# Mutating a minibinder against a DUF6968 domain-containing protein

The target was a DUF6968 domain-containing protein from Gammaproteobacteria.

Target sequence: MTDIFIERRLTLQNSGEVCVRLFRPTLDDVDYRCDVHIDWPDRQQRLHVFGIDAVQALFLAMQCAHAELLASPEHGSRTLTWLGGYDFGLPLVGALTSSGHGGTYAK

Starting binder sequence: MLKKFLEFLNEEFDEEVKEIVIKVLEKALENIDKIEEKDYSSVGRAIRKELRKKGYEKAAKYMEFNYVYIKFIIKYFKNQ

Predicted complex (target, then binder):
Amino acid sequence: MTDIFIERRLTLQNSGEVCVRLFRPTLDDVDYRCDVHIDWPDRQQRLHVFGIDAVQALFLAMQCAHAELLASPEHGSRTLTWLGGYDFGLPLVGALTSSGHGGTYAK
Amino acid sequence: MLKKFLEFLNEEFDEEVKEIVIKVLEKALENIDKIEEKDYSSVGRAIRKELRKKGYEKAAKYMEFNYVYIKFIIKYFKNQ
Repeated sequence: MTDIFIERRLTLQNSGEVCVRLFRPTLDDVDYRCDVHIDWPDRQQRLHVFGIDAVQALFLAMQCAHAELLASPEHGSRTLTWLGGYDFGLPLVGALTSSGHGGTYAK
Repeated sequence: MLKKFLEFLNEEFDEEVKEIVIKVLEKALENIDKIEEKDYSSVGRAIRKELRKKGYEKAAKYMEFNYVYIKFIIKYFKNQ
């Protein structure tokens, strides 16, 4: 968990900032673990994902973070933005994700 | 969402892979009320490990049974 990480800061209307941090993927037994921290002003999420290699673990971690942002009450209430918008610039899980705010992307 | 996931499993993977996925999920769901969000990735990891153990390396890599998929599956069964 203590190695180089990638960070994204998002804006909360009237509440400050949300910080998303992805940690350097590390070998954990037979596959790679990538920790995901999401720091909201009022709560913290501490998650992780496993991938077959470091690249996949990092990619899955980005999808994990994105899914959590989209599922948040802050997204639902339109108070969470990145660069002033609701497209958070992170990869989506294909048929299981929605970048639209109420669109149907499940297949 | 679960319907689309099950359709994906049926179209992309053979019956042996589906049986492995279902077996691991059923075992995890025996304690569904105790599964917290932080534990979802471990369920997906168990599926991947079992697939690799049985030689289904491509299935283990494709459309990973990780946090996002496990999250949807668990939420579906908690709402049953």

All structures and outcomes here were computed, and none was measured at the bench.

## Candidate 1: glutamate in place of Lys71

Lys71, in the binder's fifth helix, formed a salt bridge with target Glu68. With glutamate there, the binder was predicted to bind less avidly, and the starting design remained the running best. The variant could not be placed reliably on the target, probably because an attractive charge pair had become a repulsive one.

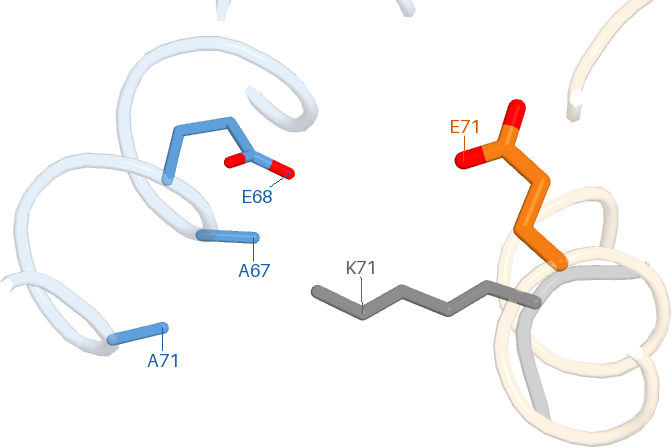
Glutamate (orange) in place of Lys71 (gray), with target Ala67, Glu68 and Ala71 in blue. Dashes in these pictures mark polar contacts in a single prediction; some don't hold up in repeat predictions, and the text doesn't count them.

## Candidate 2: lysine in place of Arg48, leucine in place of Tyr69

Binder Arg48, in helix 3, lay against target Ile52, and binder Tyr69, in helix 5, against target Leu96. Carrying both mutations, the binder was expected to be about as strong as the running best, and neither was kept. Lys48 found no lasting partner, while Leu69 preserved the Leu96 contact. The binder shifted, and its Glu37 gained a hydrogen bond to target Gln45, so losses and gains may have cancelled.

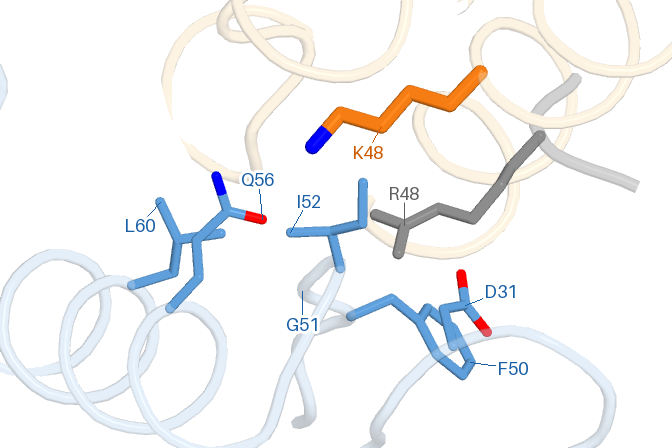
Lysine in place of Arg48, with target Asp31, Phe50, Ile52 and Gln56.

## Candidate 3: glycine in place of Met63

Met63 sat in a binder loop without a consistent target contact. In summary, glycine was a predicted improvement, and it entered the running best. Gly63 only grazed target Gln56, but the binder repositioned and its Glu37 hydrogen-bonded to target Gln45. That bond had also appeared in candidate 2 without a net benefit, so a more flexible loop may have been the real advantage.

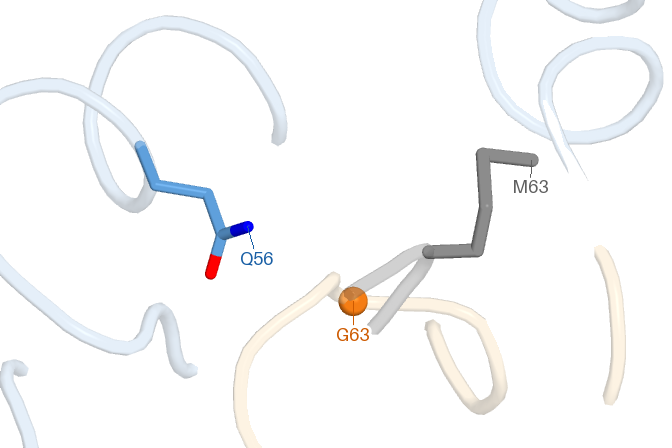
Glycine in place of Met63, with target Gln56.

## Candidate 4: arginine in place of Glu12, glutamine in place of Val68

Binder Glu12, in a loop, had no regular partner, while Val68 in helix 5 rested on target Val93. Under these mutations, the computed affinity moved sharply downward, and both were dropped. No dependable binding arrangement emerged. A polar amide may have spoiled a hydrophobic contact, but the charge reversal at position 12 could also have contributed.

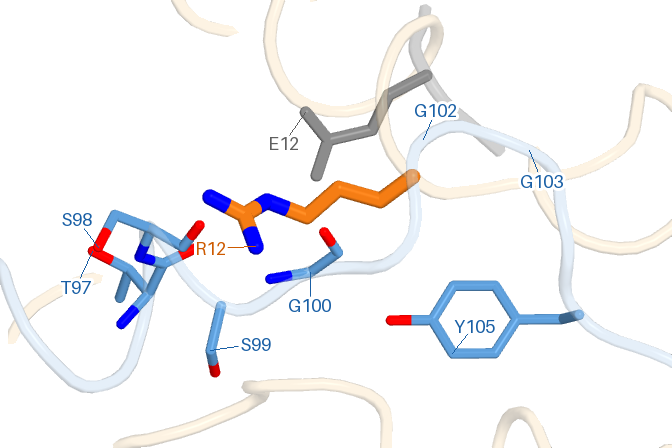
Arginine in place of Glu12, overlaid on the earlier design's pose, with target Thr97, Ser98, Ser99 and Tyr105.

## Candidate 5: arginine in place of Lys78

Lys78, late in binder helix 5, made no persistent contact with the target. The modelled interface with arginine was likely equal to that of the running best, which stayed unchanged. Although the binder shifted, Arg78 also found no partner, consistent with a conservative swap outside the interface.

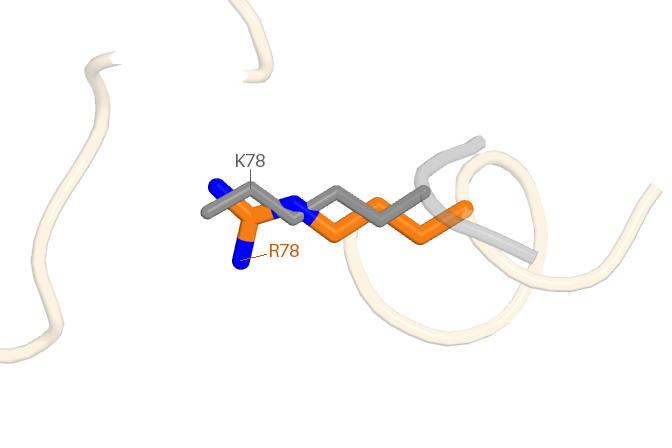
Arginine in place of Lys78, with no target residue near enough to show.

## Candidate 6: glycine in place of Ser41

Ser41, in binder helix 3, hydrogen-bonded to the backbone of target His48 and pressed against target His48 and Phe50. With glycine, the binder was predicted to bind more avidly, and it became the running best.

Gly41 lightly brushed target His48, Val49 and Phe50. Binder Ser42 and the backbone of binder Lys38 gained hydrogen bonds to His48, and the backbone of binder Lys54 gained one to target Lys107. Glycine usually destabilizes a helix, but removing the side chain may have let this one settle more snugly on the target strand.

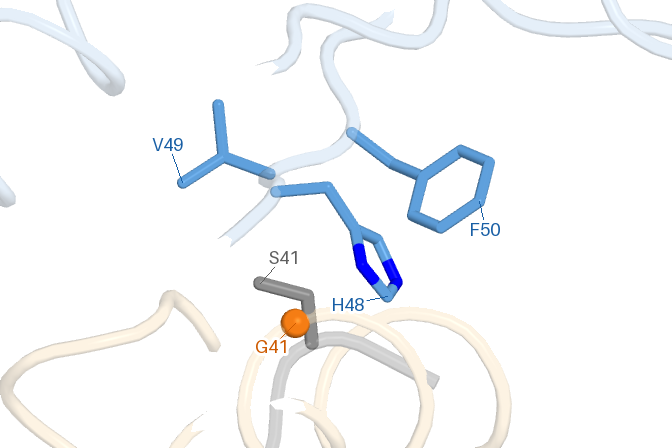
Glycine in place of Ser41, with target His48, Val49 and Phe50.

## Candidate 7: valine in place of Arg52

Arg52, in binder helix 3, just reached target Val30 and Ile52. Carrying valine, the design was predicted to be a weaker binder than the running best and was set aside. Val52 had no stable contact, and the bond from binder Lys54 to target Lys107 disappeared, although binder Tyr69 gained contact with target Val93. Valine's short reach and modest helix propensity were both plausible causes.

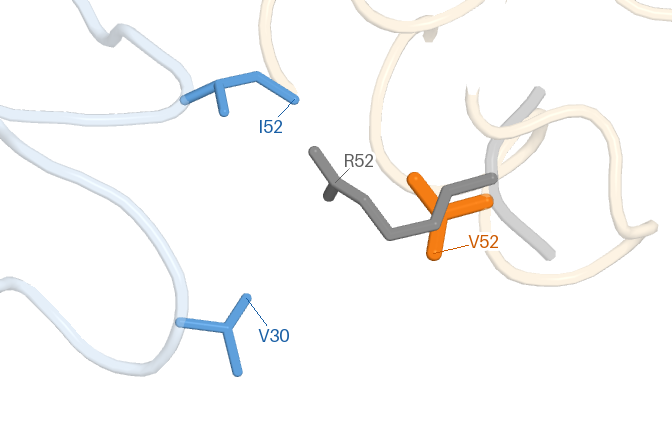
Valine in place of Arg52, with target Val30 and Ile52.

## Candidate 8: methionine in place of Arg45

Arg45, in binder helix 3, formed salt bridges with target Asp28 and Asp31, hydrogen-bonded to the Asp28 backbone, and lay against target Asp31 and Phe50. Methionine amounted to a computed setback, so arginine stayed.

Met45 kept the packing but none of the polar bonds. Elsewhere on the binder, Arg48 paired with Asp31, Arg52 met target Val30 and the Ser42 backbone bonded to target His48, while the Lys61 backbone lost its bond to target Gln56. The gains apparently could not replace a positive charge facing this acidic patch.

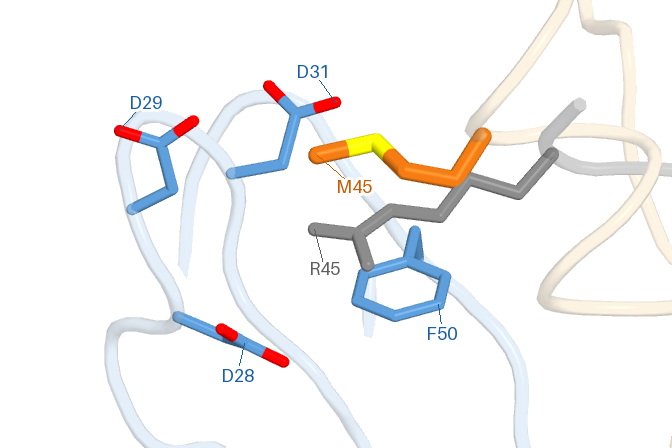
Methionine in place of Arg45, with target Asp28, Asp29, Asp31 and Phe50.

## Candidate 9: glutamine in place of Tyr67

Tyr67, in binder helix 5, nestled against target Leu47, Cys64 and Glu68 and hydrogen-bonded to Glu68. Under this mutation, the predicted affinity fell steeply, and tyrosine was retained. The variant's position on the target was uncertain. Glutamine can form hydrogen bonds, but it probably lacked the reach and broad packing surface of the ring.

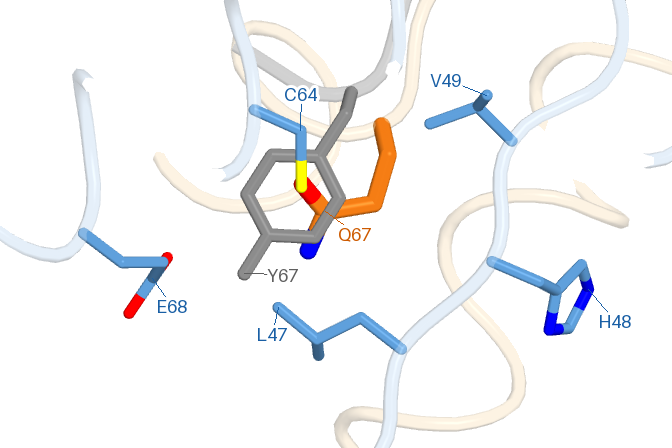
Glutamine in place of Tyr67, with target Leu47, Val49, Cys64 and Glu68.

## Candidate 10: tryptophan in place of Tyr62

Tyr62, in a binder loop, skimmed target Gln56. The modelled interface with tryptophan was likely worse than that of the running best, and the mutation was discarded. Trp62 leaned on target Tyr105 and binder Tyr69 on target Val93, but binder Lys54 lost its bond to target Lys107. The larger ring may have disturbed the fit near the target's C-terminus, though the contacts gave no clear explanation.

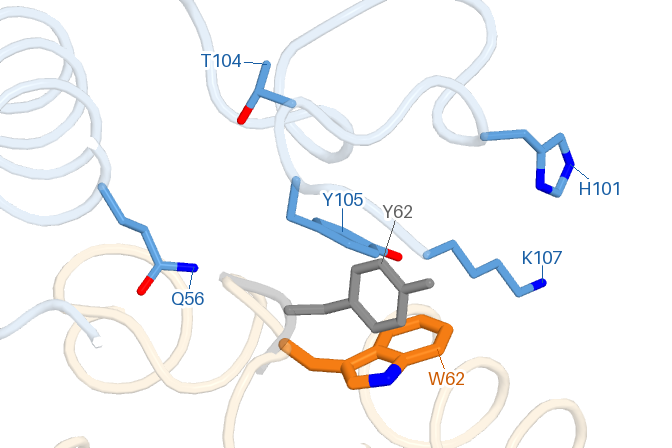
Tryptophan in place of Tyr62, with target Gln56, Tyr105 and Lys107.

## Candidate 11: phenylalanine in place of Arg45

Binder Arg45 still bridged target Asp28 and Asp31 and rested on target Phe50. With phenylalanine, the binder was expected to bind less avidly, and the running best stood. The ring touched target Asp29, Val30, Asp31 and Phe50. Binder Arg48 and Arg52 both paired with Asp31, and the binder's Ser42 backbone bonded to target His48. As with methionine, nonpolar packing seemed a poor substitute for arginine's charge and hydrogen bonding.

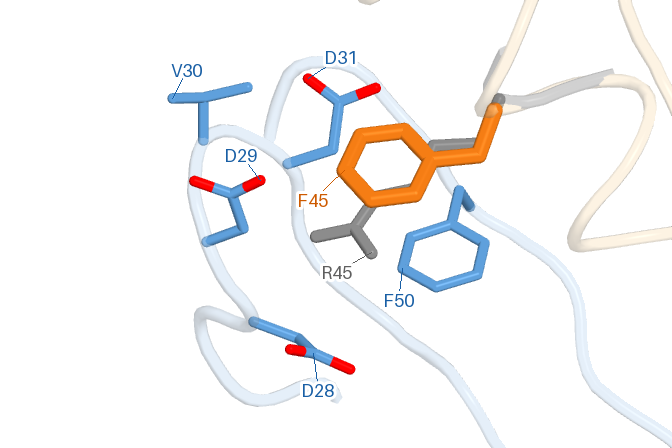
Phenylalanine in place of Arg45, with target Asp28, Asp29, Val30, Asp31 and Phe50.

## Candidate 12: histidine in place of Lys71

Binder Lys71 was still paired with target Glu68. Carrying histidine, the design was predicted to be a far weaker binder than the running best and was not kept. The salt bridge became a hydrogen bond, and binder Tyr67 lost its packing against Glu68. Binder Phe72 reached target Ala67 and binder Lys75 paired with Glu68, without making up the loss. Histidine is shorter and mostly neutral, so this and candidate 1 suggested a need for a long, positive side chain.

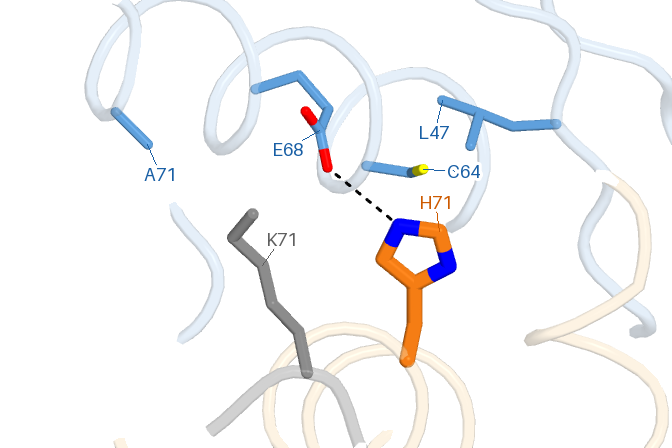
Histidine in place of Lys71, with target Leu47, Cys64, Glu68 and Ala71.

## Candidate 13: histidine in place of Ala59

Ala59, in binder helix 4, made glancing contact with target Tyr105. In summary, histidine was a computed improvement and was carried forward. His59 itself held no steady contact. The binder moved, and its Ala60 backbone gained a hydrogen bond to target Gln56, while its Lys54 released target Lys107 and its Asn66 left target Leu60. The benefit was presumably indirect, and these contacts did not establish its cause.

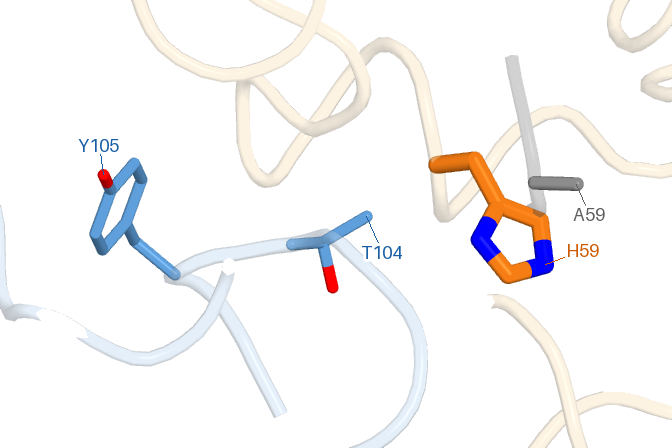
Histidine in place of Ala59, with target Thr104 and Tyr105.

## Candidate 14: leucine in place of Ala60, arginine in place of Lys71

Binder Ala60, in helix 4, bonded through its backbone to target Gln56, and binder Lys71 bridged to target Glu68. Under both mutations, the predicted affinity moved upward, and the pair joined the running best.

Both interactions survived. Binder Arg48 traded a hydrogen bond to the backbone of target Phe50 for one to Gln56, and binder Arg52 bonded to the backbone of target Val30 and settled against target Ile52. Arginine fitted the apparent need for positive charge at position 71, but neither mutation was tested alone, so neither could take the credit.

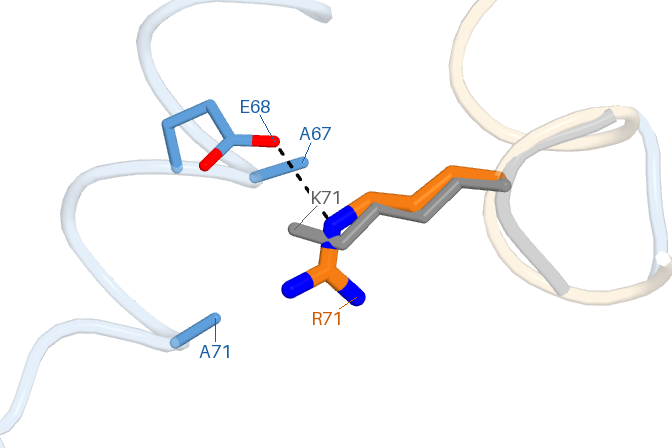
Arginine in place of Lys71, with target Ala67, Glu68 and Ala71.

## Candidate 15: aspartate in place of Ser42

Ser42, in binder helix 3, hydrogen-bonded to target His48. The computed interface with aspartate was likely on a par with that of the running best, so serine stayed. Asp42 kept the bond and added packing against His48. That may have been offset elsewhere, as binder Asn66, Val68 and Tyr69 lost contacts with target Gln63, Ala67 and Leu96, respectively.

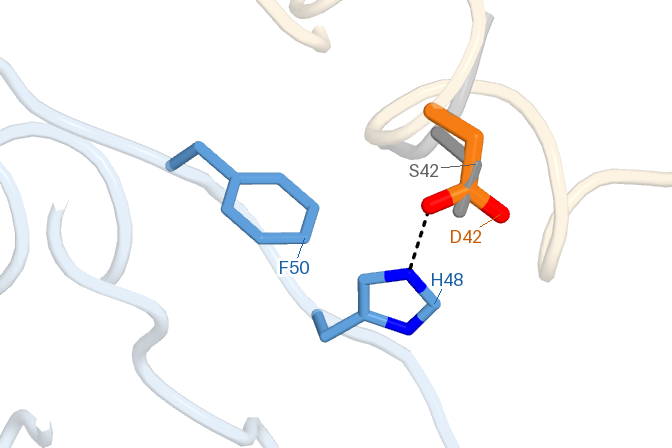
Aspartate in place of Ser42, with target His48 and Phe50.

## Candidate 16: leucine in place of Asn10, threonine in place of Tyr62

Both positions lay in binder loops, where Asn10 had no regular target partner and Tyr62 brushed target Gln56. With the two mutations, the binder was predicted to bind less avidly, and neither was adopted. Leu10 remained unengaged and Thr62 still grazed Gln56, while binder Arg52 lost its packing against target Ile52. These small differences did not reveal which mutation was responsible.

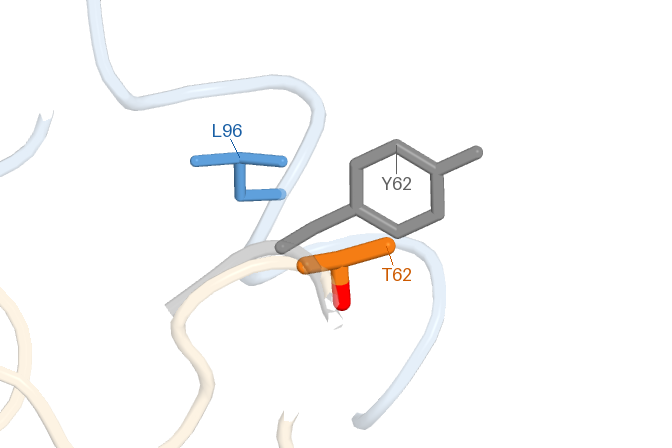
Threonine in place of Tyr62, with target Leu96.

## Candidate 17: serine in place of Glu7

Glu7, in binder helix 1, had no sustained target contact. Carrying serine, the design was expected to bind much like the running best, which was retained. Ser7 made no lasting contact either, suggesting that this position mattered little to the interface.

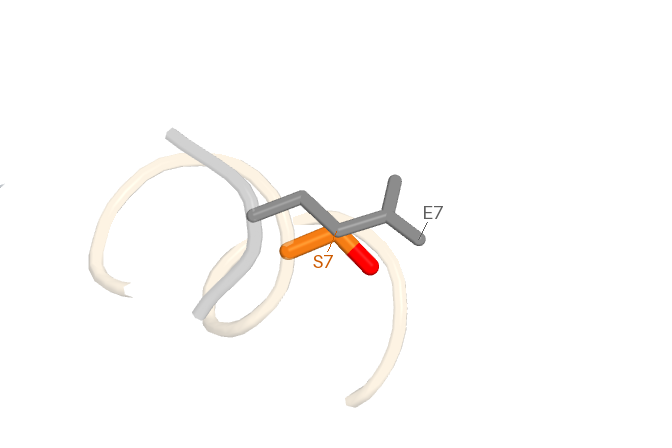
Serine in place of Glu7, with no target residue close enough to appear.

## The overall best design

Candidate 14 was the overall best, with a confidently modelled interface and a far better predicted ranking than the start. It carried glycine in place of both Ser41 and Met63, histidine in place of Ala59, leucine in place of Ala60 and arginine in place of Lys71.

Final binder sequence: MLKKFLEFLNEEFDEEVKEIVIKVLEKALENIDKIEEKDYGSVGRAIRKELRKKGYEKHLKYGEFNYVYIRFIIKYFKNQ

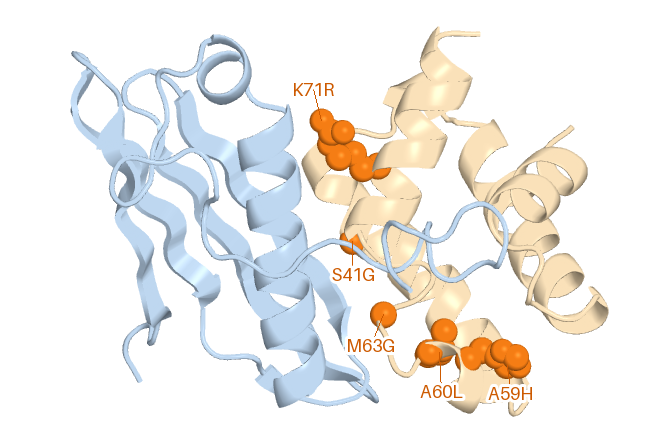
The final complex, with the target pale blue, the binder pale orange and the side chains that differ from the start as orange spheres.

## What this target wanted from a binder

The predictions favored long, positive side chains facing two acidic sites. In binder helix 3, Arg45 engaged target Asp28 and Asp31, while Lys49 paired with target Asp29 and Arg52 reached target Val30 and Ile52. In helix 5, lysine or arginine at position 71 paired with target Glu68.

Beside that pair, they favored tyrosine at binder position 67, which bonded to Glu68 and covered target Leu47, Val49 and Cys64. Hydrophobic contacts extended this surface, with binder Val68 on target Val93 and binder Tyr69 and Phe72 on target Leu96. Glycine was preferred at binder positions 41 and 63, and histidine at 59, probably for their effects on overall fit. The binder backbone at positions 60 and 61 held target Gln56.

The predictions disfavored glutamate or histidine at binder position 71, nonpolar replacements for Arg45, glutamine at 67, valine at 52 and tryptophan at 62. Glutamine at 68 and threonine at 62 were also suspect, though each was seen only alongside another mutation. New contacts elsewhere did not make up for losing the salt bridges at binder positions 45 and 71.